Side-chain choices in a minibinder against lysozyme

The target is lysozyme, with this sequence: MQKLRNLLTEHEGRKRFAYVLDGITHIGIGRNIDANGGLGLSEDEVDLLLENDIVRFMRELANAFPWFGTLDEVRQEALIMICFNLGLTRLRKFVKALDHLEHSRFEESAAEFLDSKWADQVGHRAIVLAEIIKTGEYPD

The starting design is a 90-residue minibinder: GPLTPLQKAEQAANLMLVRALIALLKGGNVKKARAYLKRLIKIMAKHYGKRGFTKSLADKFFRKLRKANTVAAATKLILALGKEDKKATQ

Folding the sequences together gives this model.
Amino acid sequence: MQKLRNLLTEHEGRKRFAYVLDGITHIGIGRNIDANGGLGLSEDEVDLLLENDIVRFMRELANAFPWFGTLDEVRQEALIMICFNLGLTRLRKFVKALDHLEHSRFEESAAEFLDSKWADQVGHRAIVLAEIIKTGEYPD
Amino acid sequence: GPLTPLQKAEQAANLMLVRALIALLKGGNVKKARAYLKRLIKIMAKHYGKRGFTKSLADKFFRKLRKANTVAAATKLILALGKEDKKATQ
Repeated sequence: MQKLRNLLTEHEGRKRFAYVLDGITHIGIGRNIDANGGLGLSEDEVDLLLENDIVRFMRELANAFPWFGTLDEVRQEALIMICFNLGLTRLRKFVKALDHLEHSRFEESAAEFLDSKWADQVGHRAIVLAEIIKTGEYPD
Repeated sequence: GPLTPLQKAEQAANLMLVRALIALLKGGNVKKARAYLKRLIKIMAKHYGKRGFTKSLADKFFRKLRKANTVAAATKLILALGKEDKKATQ
């Protein structure tokens, strides 16, 4: 099996980013992910990518914000969801919201997240996330 | 291309939801929040009928709005209308 893996990798290449060959989108080692006839991702692969992404965002948040680990788990999850949507670079720009969150001023933090172009654009998602930040609980 | 009437309605609905909650969080302004929610229900009634936001449902929410005189009641109504907006726009 190792010779098979080596030859497939050599012949197909190993790509960390999507690439297009003859109008068809591929990833990894020659995996066709085009909606019209490609293999795509299996459910197990989708779940693996999500778990890896969550772990990566948690690490990024902990590195960027020393106080992240002191938050309760529910508010940590809210911040992960915000970071998942915005990315760390855009999230860092919420200086007032993050300062309030650091100091456990949760209602003020929620208001500052809502007072943003991001919130205006995503609507319902921002409402739910702001309530989680405010209360420390998922709304019904 | 330019936004369709439905896409413009979706943007306006997002703004009304966000501004209603901000009004409650920044000083408990229930009157202002209710004004935003009234506008929200009108937008949804006008544009989301084919997506399940019927006249009957709109009338139900208008009745709830008339009774939403506390921060807690208004917040509950914001969350409920947010769920309906999500259903209609997915």

The site is a mostly helical surface of the target, running from Glu107 to Asp140, where nonpolar Leu114 and Ile127 lie among charged residues such as Asp115, Asp120 and Glu131. The binder meets it mainly with helices 1 and 4.

Nothing here is measured in a lab: the structures are predicted, and each effect is judged by how the prediction model scores the interface. Every design is compared with the baseline, meaning the best sequence so far.

What does L17F do on the binder's helix 1?

Result: It ranks far worse than the start. Leu17 rests against the target's Ile127, but with phenylalanine the model cannot place the binder reliably. Both side chains are nonpolar, so the contact may depend on leucine's size and branched shape.

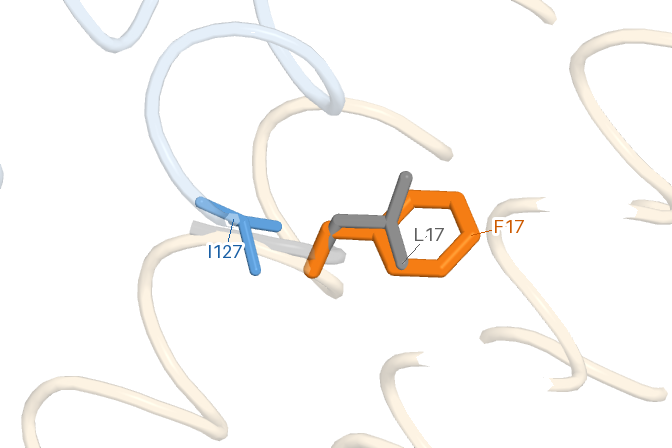
L17F beside the target's Ile127, with the old side chain in gray, the new one in orange and target residues in blue. Only one of the repeated predictions is pictured each time, with dashes for its possible hydrogen bonds; a bond that most other predictions lack is treated as absent in the text.

How does G82H fare on helix 4?

Result: This design is far inferior by the score. The backbone of Gly82 hydrogen-bonds to the target's His124, and the mutant has no dependable binding arrangement. Adding a ring where there was no side chain may prevent that close approach.

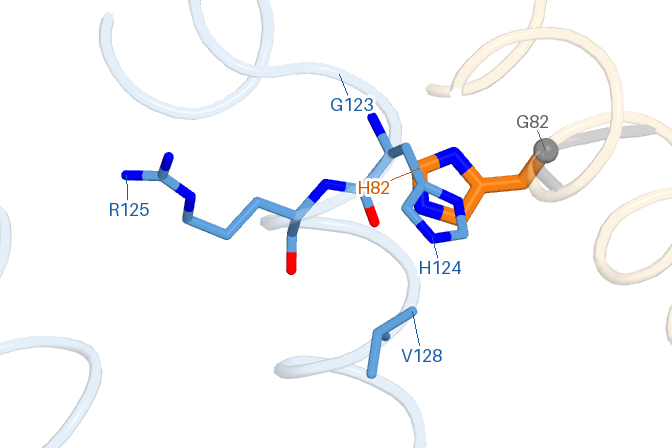
G82H overlaid on the baseline pose, with the target's Gly123, His124, Arg125 and Val128.

What about T75Y, earlier in the same helix?

Result: The mutation is expected to reduce affinity sharply. Thr75 only grazes the target's Glu131, and with tyrosine the predicted complex becomes uncertain. The ring may be too bulky, though such a faint contact explains little.

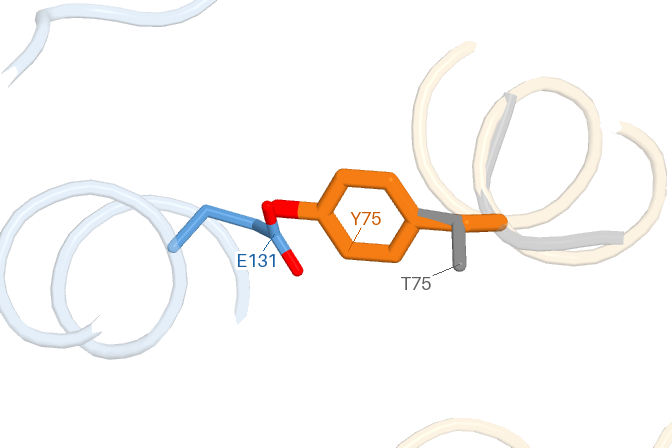
T75Y on the baseline pose, near the target's Glu131.

What happens with V18Y on helix 1?

Result: It ranks far below the baseline. Val18 nestles against the target's Leu114 and Ala119, while the tyrosine version finds no convincing fit. This spot probably suits a compact, nonpolar side chain.

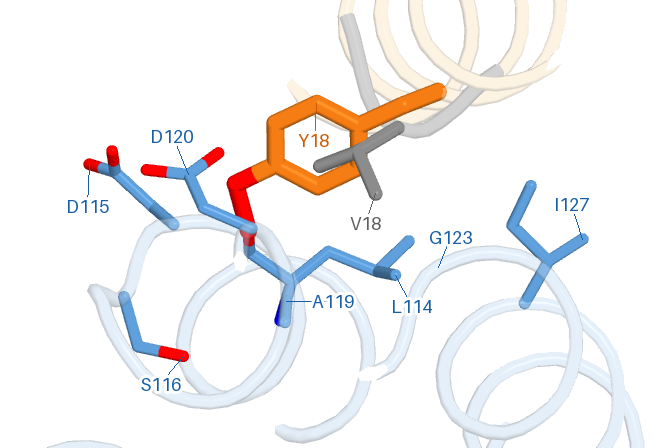
V18Y among target residues including Leu114, Ala119 and Asp120.

How does N14S, a turn earlier on helix 1, compare?

Result: By the score, it is much inferior. Asn14 hydrogen-bonds to the backbone of the target's Gln121 and lies against Gly123. Serine leaves the binder's placement in doubt, perhaps because it is too short to make the same bond.

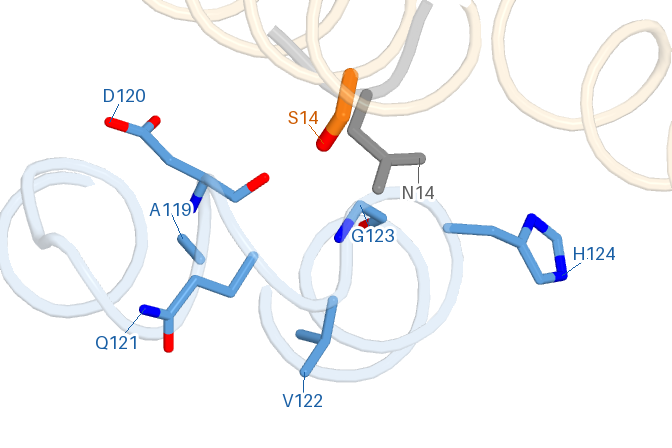
N14S on the baseline pose, with target residues Ala119 through His124.

What does I22A do farther along helix 1?

Result: It ranks far better and becomes the baseline. Ile22 presses against the target's Leu114 and Asp115, whereas Ala22 only brushes Leu114. The salt bridge from the binder's Lys26 to the target's Asp115 also disappears. Lost contacts do not explain a gain, but isoleucine may crowd this spot, and alanine generally favors a helix. The designs that follow carry Ala22.

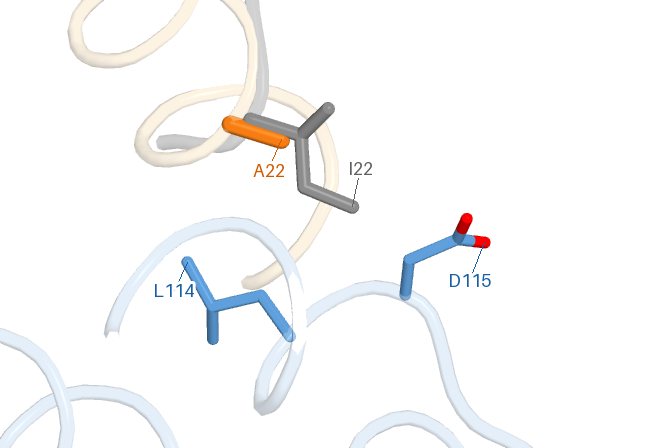
I22A beside the target's Leu114 and Asp115.

How does V18W fare on this baseline?

Result: A large loss of affinity is predicted. Valine's fit against the target's Leu114 and Ala119 gives way to an unreliable complex. Tryptophan offers plenty of nonpolar surface, so shape is the likelier problem.

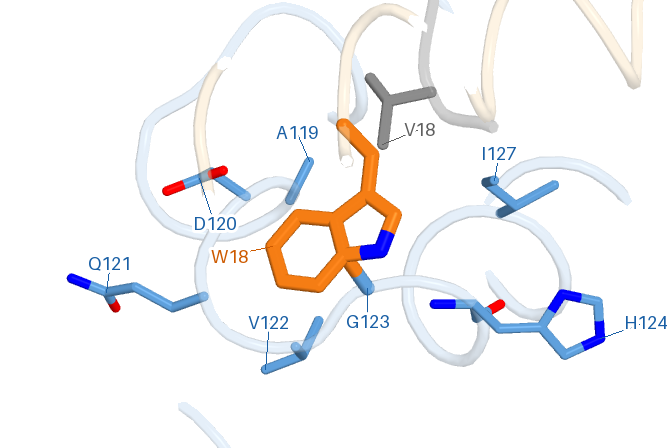
V18W with target residues Ala119 through His124, and Ile127.

What is the effect of L24M, near the end of helix 1?

Result: The design ranks far worse. Leu24 makes only glancing contact with the target's Glu107, yet with methionine the model cannot settle on a placement. The interface contacts do not account for this.

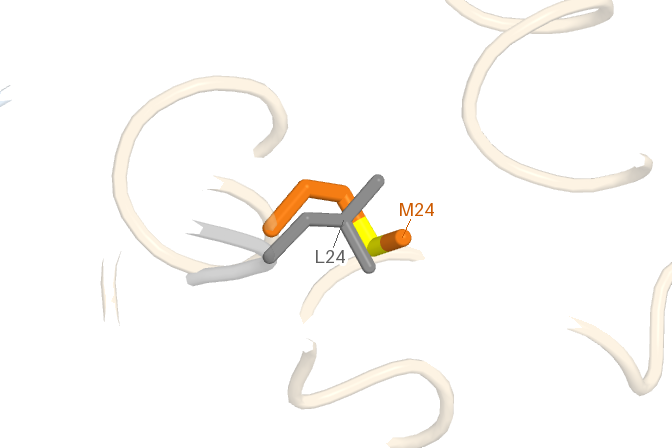
L24M on the baseline pose, with no target residue close enough to draw.

What does L21F change on helix 1?

Result: It ranks about level with the baseline, so Leu21 stays. Leucine sits against the target's Leu114 and Ile127. Phenylalanine keeps both contacts and also reaches Ala130 and Glu131. There seems to be room for a ring here, but touching more of the target brings no clear predicted benefit.

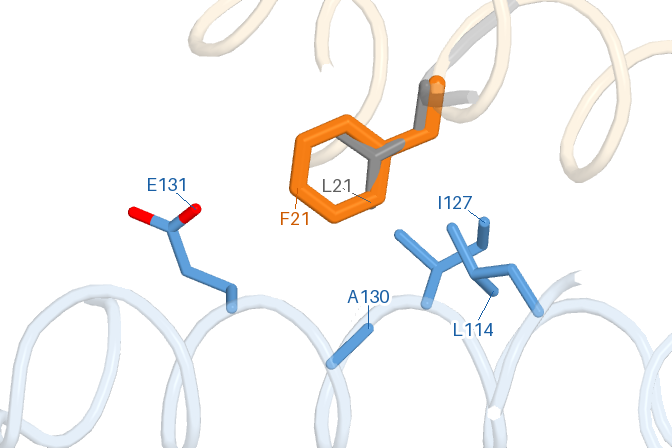
L21F with the target's Leu114, Ile127, Ala130 and Glu131.

What happens with L17R?

Result: It is far inferior by the score. Leucine's contact with the target's Ile127 is replaced by no trustworthy interface. Arginine is long and charged, and together with the phenylalanine result this suggests a preference for a medium-sized aliphatic side chain.

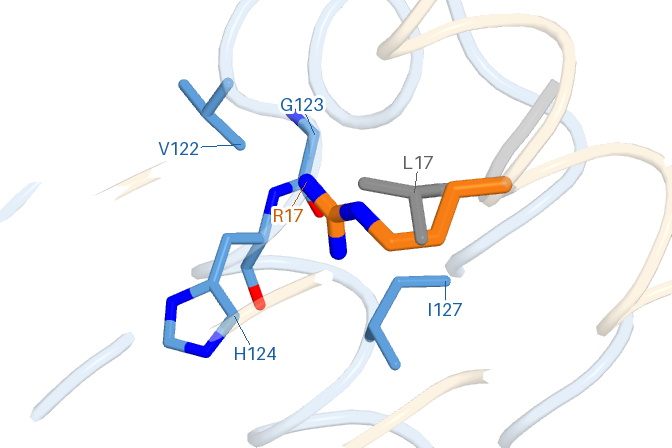
L17R on the baseline pose, with the target's Val122, Gly123, His124 and Ile127.

How does L25A compare, at the end of helix 1?

Result: It is expected to reduce affinity greatly. Leu25 spans the target's Glu107, Ala110, Ala111 and Lys134, and the alanine version cannot be positioned with confidence. Leucine can cover both the small alanines and the carbon stems of the charged residues, a patch that a lone methyl group probably cannot fill.

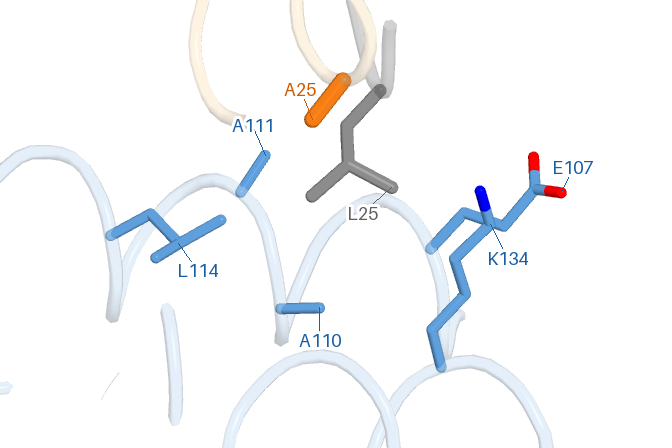
L25A with the target's Glu107, Ala110, Ala111, Leu114 and Lys134.

What about V18M, which brings a flexible side chain?

Result: This ranks much worse. Where valine meets the target's Leu114 and Ala119, methionine yields no reliable arrangement. Flexibility and nonpolar character apparently do not substitute for valine's short, branched shape.

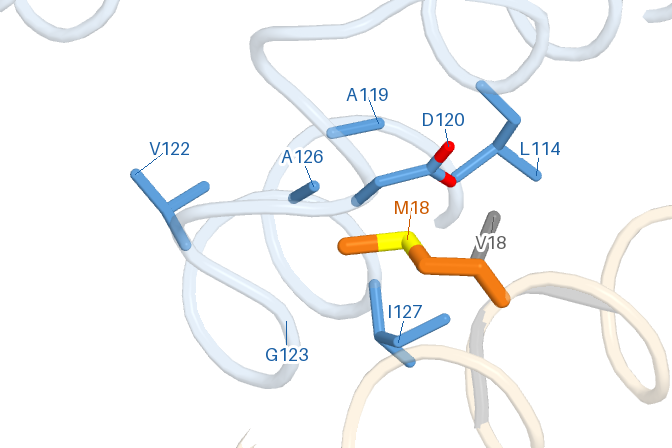
V18M on the baseline pose, with target residues including Leu114, Ala119 and Ile127.

What does I41A do on the binder's helix 2?

Result: The score puts it far below the baseline. Ile41 has no consistent contact with the target, yet the complex becomes uncertain with alanine. One possibility is that isoleucine supports the binder's own fold, holding the interface helices in position.

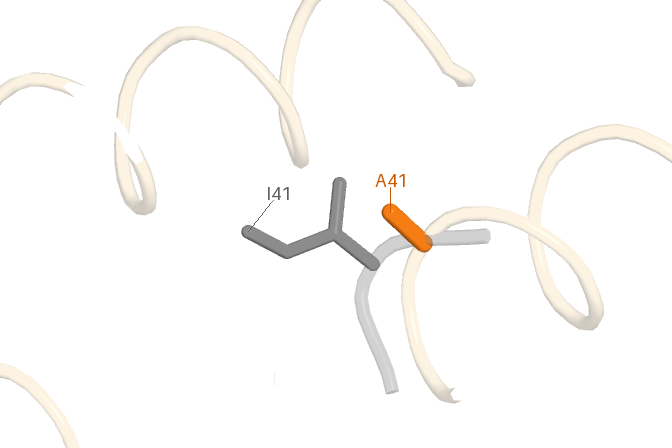
I41A on the baseline pose, with no target residue near enough to show.

How does L15I fare on helix 1?

Result: It is superior by the score, and Ile15 joins Ala22 in the baseline. Leucine and isoleucine both lie against the target's Asp120, so the contacts offer no clear explanation. Branching closer to the backbone may adjust the local fit.

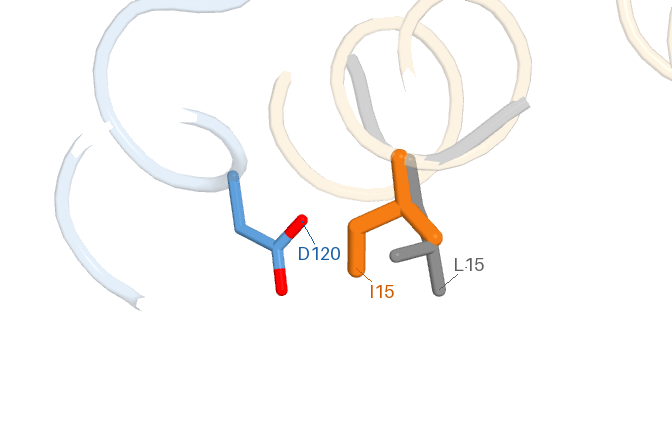
L15I beside the target's Asp120.

What is the effect of V18N?

Result: Predicted affinity falls steeply. Asparagine is close to valine in size, but it gives no credible complex in place of the contacts with the target's Leu114 and Ala119. Its polar amide is probably a poor partner for those nonpolar side chains.

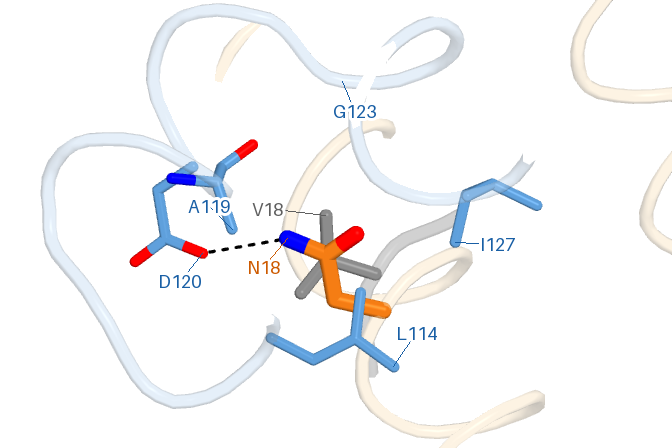
V18N with the target's Leu114, Ala119, Asp120, Gly123 and Ile127.

What happens with I78L on helix 4?

Result: The design ranks far worse. Ile78 just skims the target's Ile127, and with leucine the binding arrangement is uncertain. So light a contact does not explain the drop, which might instead reflect packing within the binder.

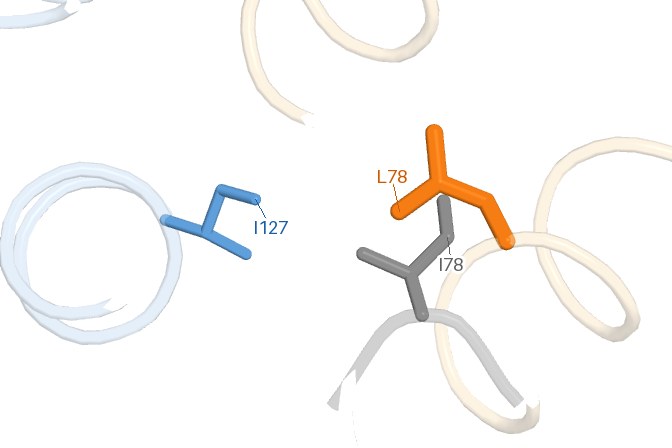
I78L near the target's Ile127.

The best design overall carries I22A and L15I, ranks far better than the start and has a confidently predicted interface: GPLTPLQKAEQAANIMLVRALAALLKGGNVKKARAYLKRLIKIMAKHYGKRGFTKSLADKFFRKLRKANTVAAATKLILALGKEDKKATQ

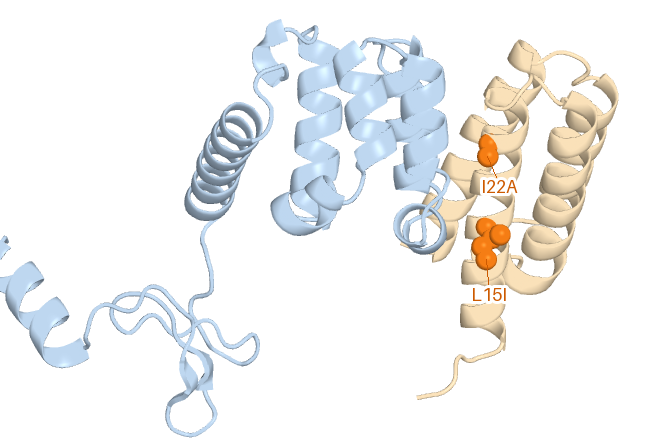
The whole final complex, with the target in pale blue, the binder in pale orange and the side chains changed by L15I and I22A as orange spheres.

So what does this target want from a binder? The predictions favor a closely fitted nonpolar face on helix 1. The binder's Leu17, Val18 and Leu21 cover the target's Leu114, Ala119 and Ile127, while its Leu25 fills the patch around the target's Ala110 and Ala111. Binder position 18 favors small, branched valine over every alternative tried, positions 17 and 25 favor leucine, and position 21 accepts leucine or phenylalanine. Alanine is preferred to isoleucine at 22, and isoleucine to leucine at 15.

Polar contacts border this face in the final model. The binder's Asn14 hydrogen-bonds to the backbone of the target's Gln121, and its Arg19 forms a salt bridge with the target's Asp120. From helix 4, Leu79, Lys83 and Lys86 meet the target's Pro139, Asp140 backbone and His124, respectively. Of these binder residues, only Asn14 is tested by mutation, and its amide is favored over serine's shorter hydroxyl.

The predictions argue against the aromatic replacements tried at binder positions 17, 18, 75 and 82, against arginine at 17, methionine or asparagine at 18, and against shortening Asn14 or Leu25. They also favor keeping the binder's Leu24, Ile41 and Ile78, even though these make little or no contact with the target.